Fitting a nanobody to an acyl carrier protein

A surface that mixes oily side chains with acidic ones poses a chemical problem: a binder must cover the former without stranding the latter away from water or a polar partner. Here that surface is a largely helical site on an acyl carrier protein from Phascolarctobacterium sp., and the binder is a nanobody. All structures and outcomes come from computation, and none from experiment.

Target: MELKEKLALIEEIFDVEEGSLTPETLLADVDEWDSIAALSLIVMLDENFEKTVSGAQIKALESVNDILVYMN

Starting nanobody: QVQLVESGGGSAQPGGSLRLSCAVSGSTLRPFYIGWFRQAPGKQRELVARIFSFRDSTNYADSVKGRFTISRDNGWNTVYLQSNSLKPEDSAVYYCNVILADEPRLSVWYYWGQGTQVTVSS

Structure prediction before any mutation:
Amino acid sequence: MELKEKLALIEEIFDVEEGSLTPETLLADVDEWDSIAALSLIVMLDENFEKTVSGAQIKALESVNDILVYMN
Amino acid sequence: QVQLVESGGGSAQPGGSLRLSCAVSGSTLRPFYIGWFRQAPGKQRELVARIFSFRDSTNYADSVKGRFTISRDNGWNTVYLQSNSLKPEDSAVYYCNVILADEPRLSVWYYWGQGTQVTVSS
Repeated sequence: MELKEKLALIEEIFDVEEGSLTPETLLADVDEWDSIAALSLIVMLDENFEKTVSGAQIKALESVNDILVYMN
Repeated sequence: QVQLVESGGGSAQPGGSLRLSCAVSGSTLRPFYIGWFRQAPGKQRELVARIFSFRDSTNYADSVKGRFTISRDNGWNTVYLQSNSLKPEDSAVYYCNVILADEPRLSVWYYWGQGTQVTVSS
């Protein structure tokens, strides 16, 4: 899966505009990054990438790139 | 204890329809996510359809779009899969999946039903 496609999945989960995120984007700067987005991300990573991610691992995320690390 | 019981499976002719149901009991929390998965012999389990409860957001596998519809009752006690225009390729064991979430802890729990067989004659 290409980087552009990975970013689109994240943008869909956060319900933000296409193309608005980059790997360098800090999650603290994304208003839509809330507990619902975090829970949705856990489900998306399992469903699309077969990754089991804990709440502690989600709380440790700081940037979009940190999410991309799980998307393989 | 959370329990999921699927029903509505069985045999169908090509072009026929089946309505699958999943009864959800034993939960004090509203589901975060409800989905239907299927697994044919020798294949991996695949997503068929799902709903996120917070936006009533649905998604479908490409292979079933326009033919299958996921829905739920107002209380989220029963989830349905209306399966129309059935094909032999739809033959599989269908599983209901519920995800409960603990929002403060950012934790999820997955629950699965026992499965119901759908067989579409060739």

Numbering runs sequentially along each chain rather than by an antibody scheme. Substitutions are always in the nanobody, and each variant is compared with the working design, the best so far.

Would p.Tyr110Arg, in the CDR3 loop, make a stronger or a weaker candidate? Stronger, by prediction, and it becomes the working design. Tyrosine hydrogen-bonds to target Asp46, whereas arginine forms salt bridges with both Asp46 and Glu47, plausibly a good match for this acidic pair. Binder Arg55 also gains a hydrogen bond to the backbone of target Ile13.

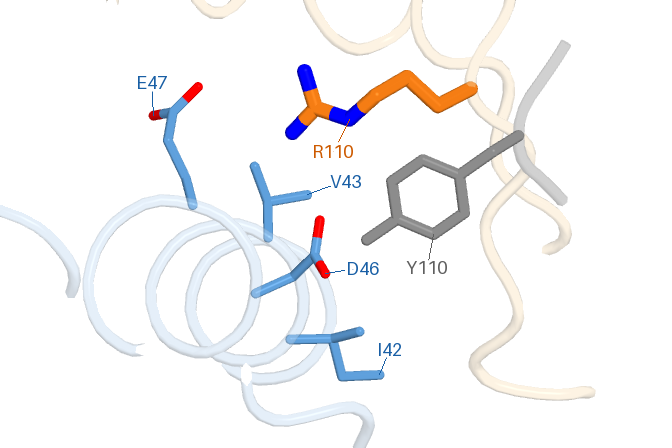
Position 110 (p.Tyr110Arg) near target Asp46 and Glu47, with the old side chain gray, the new one orange and target residues blue. Throughout, dashed lines are the polar contacts of just the one model drawn; only those that persist from model to model count as bonds in the text.

Would p.Phe32Trp in CDR1 with p.Arg50Tyr in CDR2 bind better or worse? Far worse, the prediction says, and no reliable complex emerges. Phe32 rests against target Ile36, Leu39, Ser40 and Val43, where tryptophan may be too bulky. Tyrosine also cannot reproduce Arg50's salt bridge to target Glu12, so either substitution could be responsible.

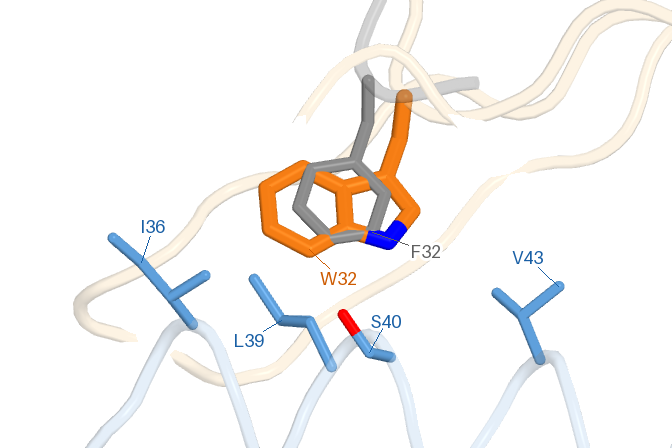
p.Phe32Trp with target Ile36, Leu39, Ser40 and Val43.

Do p.Asp102Glu, p.Glu103Arg and p.Leu106Ser in CDR3 help the binder stick? No, predicted binding is much worse, with no dependable placement. Asp102 only grazes target Leu39, but Glu103 hydrogen-bonds to target Ser35, and Leu106 lies against target Ser35, Ala38, Leu39 and Lys59. The charge reversal and the loss of nonpolar bulk are both suspects.

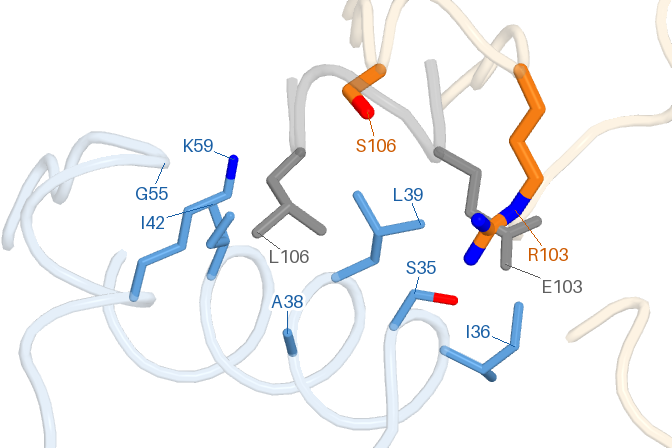
p.Leu106Ser and p.Glu103Arg, laid onto the earlier pose, near target Ser35, Leu39 and Lys59.

Could p.Ser107Asp with p.Arg110Lys weaken the interaction? Yes, it is predicted to. Lysine keeps the bridge to target Asp46 but misses Glu47, perhaps because it lacks arginine's broad charged head, and binder Arg55 loses its backbone bond. Residue 107 skims target Leu39 either way, though its new charge may also contribute.

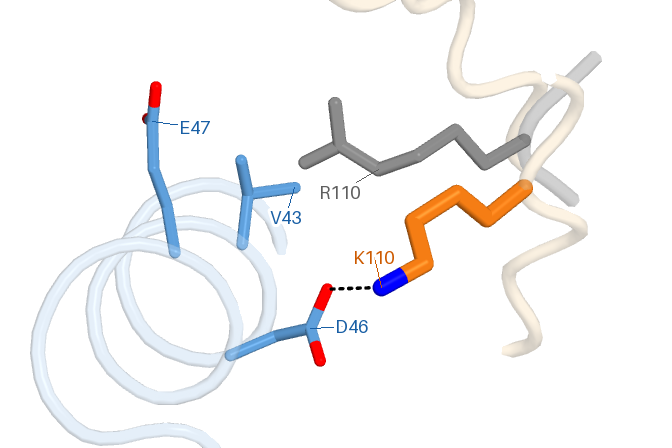
p.Arg110Lys with target Val43, Asp46 and Glu47.

Is the variant with p.Pro104Glu and p.Ser107Leu in CDR3 a stronger or a weaker candidate? Stronger in the model, and both substitutions are kept. Their own contacts explain little: 104 loses a faint touch on target Lys59, and 107 still just brushes Leu39. The gain may be indirect, as binder Phe52 reaches target Ile36, binder Leu106 reaches target Ile58, and binder Tyr33 moves its hydrogen bond from target Glu47 to Ser40.

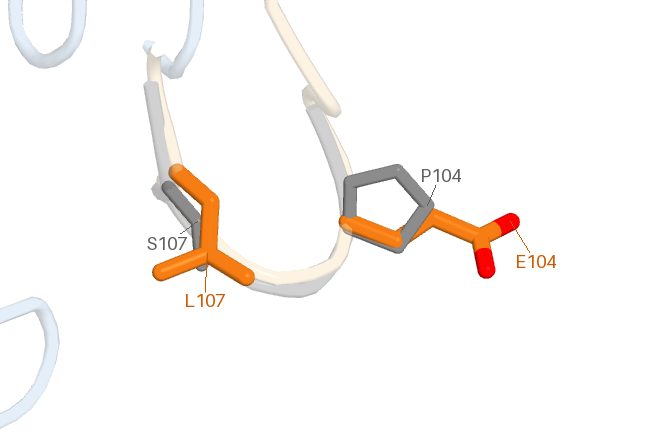
p.Ser107Leu and p.Pro104Glu, with no target residue close enough to draw.

Would p.Tyr33Arg in CDR1 with p.Val108Pro in CDR3 bind better or worse? Far worse, as modelled. Arg33 gains a salt bridge to target Glu47 but gives up tyrosine's contacts with Ser40 and Val43, possibly a poor trade. Proline still meets target Ile42, as valine does, but may constrain the loop.

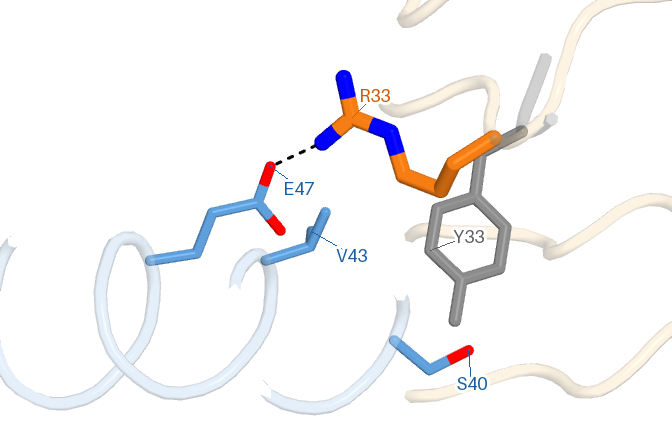
p.Tyr33Arg with target Ser40, Val43 and Glu47.

Does p.Phe32Tyr make the binder stick better? No, computed binding worsens. The new hydroxyl bonds to target Ser40, but the ring loses target Ile36 and Leu39, and binder Tyr33 loses its own bond to Ser40. Nonpolar contact appears worth more here than a hydrogen bond.

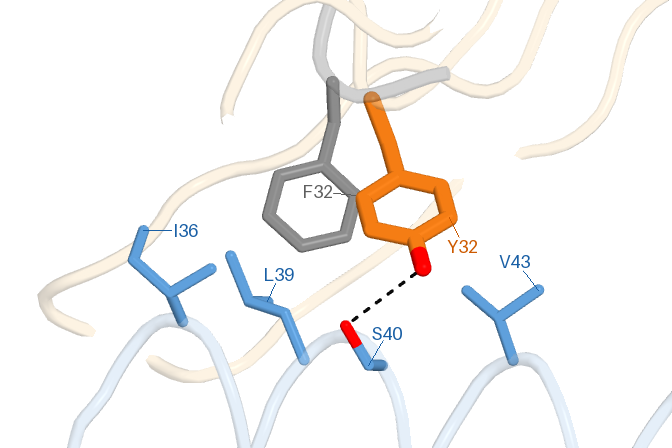
p.Phe32Tyr with target Ile36, Leu39, Ser40 and Val43.

Could p.Leu107Phe weaken the interaction? Probably not; the prediction stays similar, and leucine remains. Both side chains merely graze target Leu39, so the ring seems to have little to cover. Binder Val108 loses target Ile42 at no evident cost.

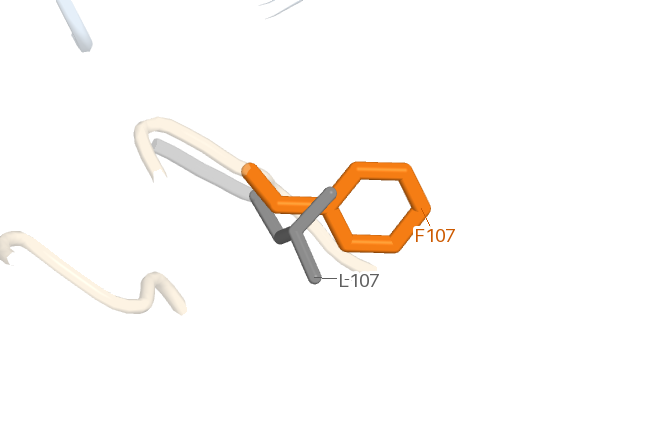
p.Leu107Phe, with no target residue within drawing range.

Would p.Tyr33Ser, p.Phe52Met in CDR2 and p.Asp102Asn together make a stronger or a weaker candidate? Much weaker, by prediction. Ser33 loses target Ser40 and Val43, Met52 leaves target Ile36 and scarcely reaches Ser40, and 102 remains marginal at Leu39. Removing two rings from the nonpolar patch is the likely cause, though their shares are unknown.

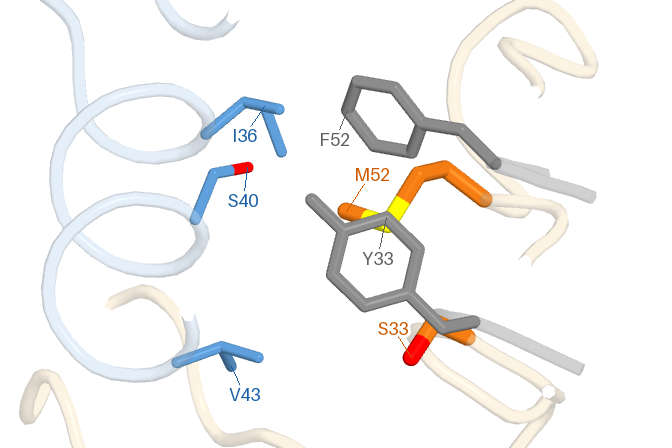
p.Tyr33Ser and p.Phe52Met with target Ile36, Ser40 and Val43.

Would p.Arg55Ser in CDR2 bind better or worse? Neither; it is modelled as about the same, and arginine stays. Arg55 lies against target Asp15 and forms a salt bridge with it, while serine makes no lasting contact. That bridge to a target loop seems dispensable, perhaps because water competes for both charges.

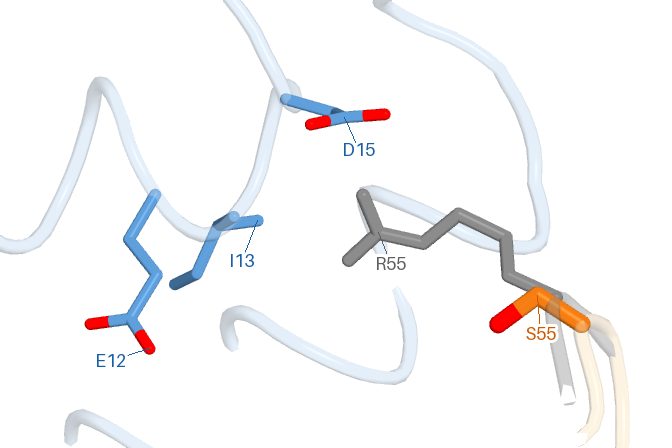
p.Arg55Ser with target Glu12, Ile13 and Asp15.

Do p.Phe32Ala and p.Glu103Asp improve the grip? No, predicted binding falls sharply, and no trustworthy complex forms. Alanine removes the ring against target Ile36, Leu39 and Ser40. Aspartate keeps the charge but may be too short to bond to target Ser35 and lie along Ile36 and Leu39 as glutamate does. Either loss could matter.

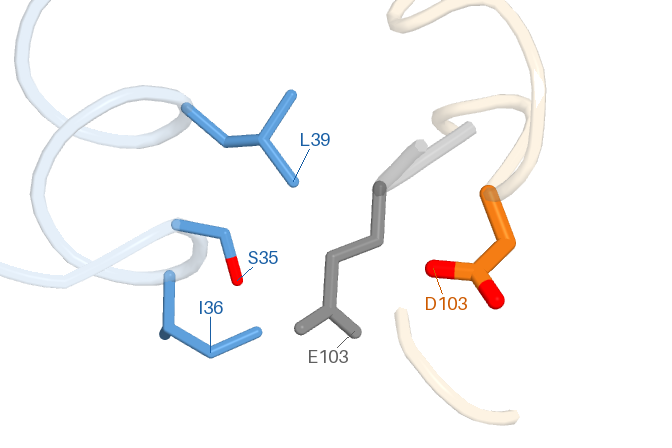
p.Glu103Asp, laid onto the earlier pose, with target Ser35, Ile36 and Leu39.

Could p.Tyr33Phe weaken the interaction? That looks unlikely, since the computed result is about level; tyrosine is retained. Phenylalanine gives up the hydrogen bond to target Ser40 but still covers Val43. This suggests that the ring matters more than its hydroxyl, consistent with the arginine and serine variants.

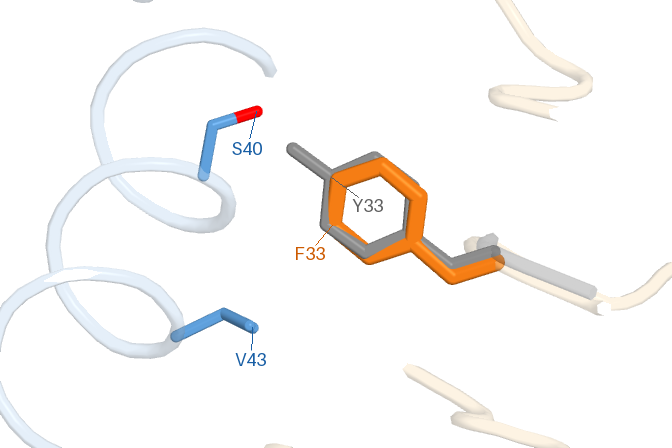
p.Tyr33Phe with target Ser40 and Val43.

Is p.Asn59Asp in CDR2 a stronger or a weaker candidate? Weaker, the model indicates. Asparagine lightly touches target Glu12, whereas aspartate holds no steady contact, possibly through repulsion between acids. The CDR1 contacts shift too: binder Phe32 trades target Ile36 for Val43, and binder Tyr33 leaves target Ser40 and Val43 for Glu47.

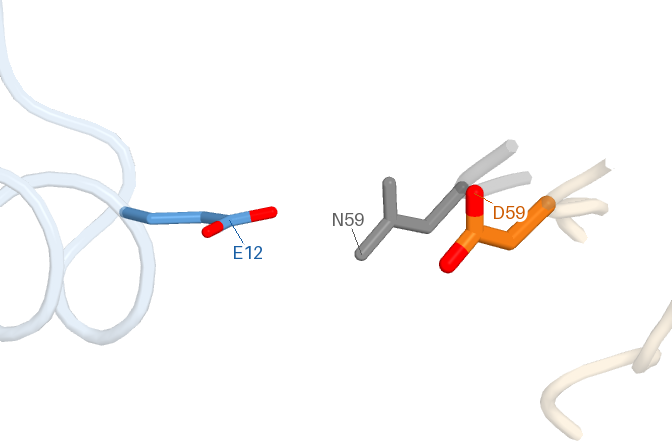
p.Asn59Asp with target Glu12.

Would p.Arg55Leu with p.Ala101Met in CDR3 bind better or worse? Far worse, according to the prediction. Leu55 loses target Asp15, but serine did so harmlessly, which points suspicion at Met101 without clearing leucine. Methionine meets target Leu39, as alanine does, and its bulk may force the accompanying CDR1 shift, the same one seen with p.Asn59Asp.

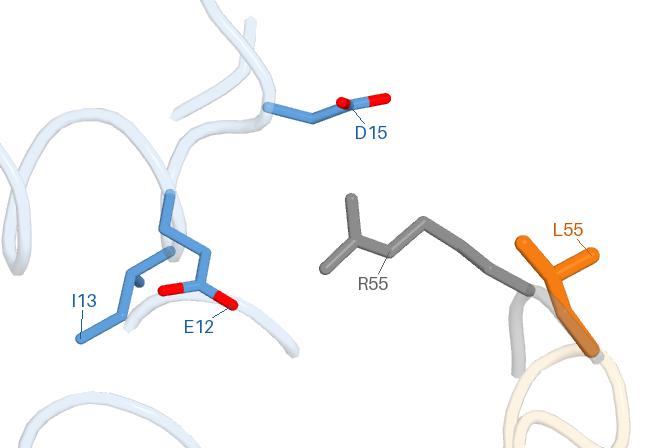
p.Arg55Leu with target Glu12, Ile13 and Asp15.

Do p.Phe32Leu, p.Phe54Tyr in CDR2 and p.Arg110Tyr make the binder stick better? Yes, predicted binding improves, and all three are carried forward. Leu32 keeps only target Leu39, Tyr54 meets target Ile36 as phenylalanine does, and Tyr110 replaces two salt bridges with a hydrogen bond to target Asp46. These contacts do not explain the gain, and no single substitution can be credited. Arginine's earlier advantage may have depended on its setting.

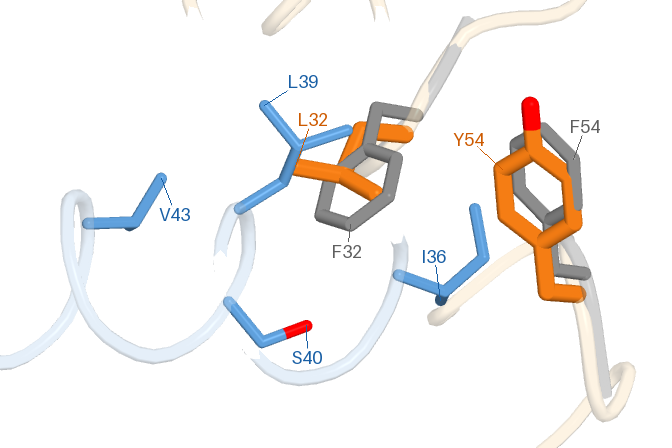
p.Phe32Leu and p.Phe54Tyr with target Ile36, Leu39, Ser40 and Val43.

Could p.Glu104Arg weaken the interaction? Probably not; predicted binding hardly changes, and glutamate stays. Glu104 at most brushes target Lys59 and arginine makes no stable contact, so charge seems unimportant here.

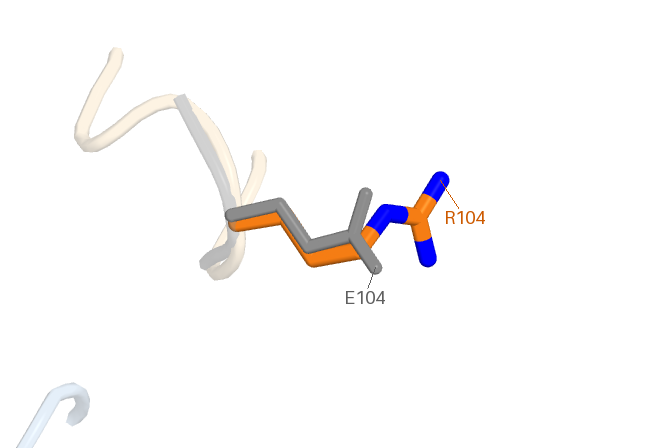
p.Glu104Arg, with no target residue near enough to show.

The best design overall carries p.Phe32Leu, p.Phe54Tyr, p.Pro104Glu and p.Ser107Leu, with position 110 back at tyrosine. It is predicted to bind far better than the starting nanobody, through a confidently modelled interface.

Final nanobody: QVQLVESGGGSAQPGGSLRLSCAVSGSTLRPLYIGWFRQAPGKQRELVARIFSYRDSTNYADSVKGRFTISRDNGWNTVYLQSNSLKPEDSAVYYCNVILADEERLLVWYYWGQGTQVTVSS

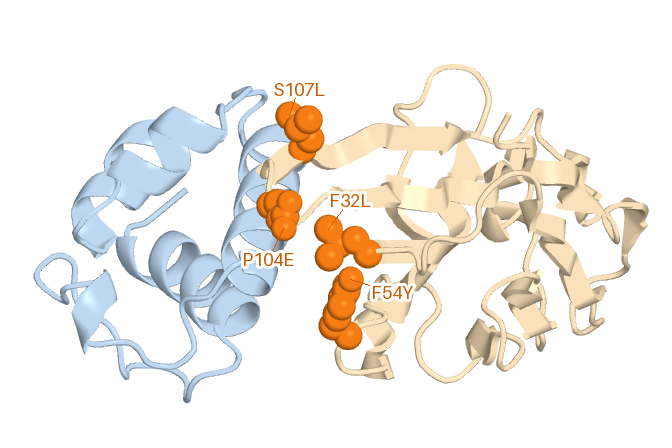
The final complex, with the target pale blue, the binder pale orange and side chains that differ from the start as orange spheres.

What does this target want? The predictions favor nonpolar cover for its Ile36, Leu39 and Val43. On the binder, that means leucine or phenylalanine at 32, aromatic rings at 33, 52 and 54, and a small residue at 101. Binder Leu106 extends the cover to target Ile58, while the untested Ile99 meets target Val43. Around this patch, the favored design pairs binder Glu103 with target Ser35, Arg50 with target Glu47, and Tyr110 with target Asp46, where arginine also serves. Binder positions 55, 104 and 107 tolerate some changes.

The predictions disfavor tyrosine at binder position 32 and aspartate at 59, near target Glu12. Less certainly, because the substitutions came in groups, they warn against tryptophan or alanine at 32, losing the rings at 33 and 52, enlarging 101, and replacing Glu103 or Leu106. Above all, they discourage giving up nonpolar contact merely to add a hydrogen bond or salt bridge.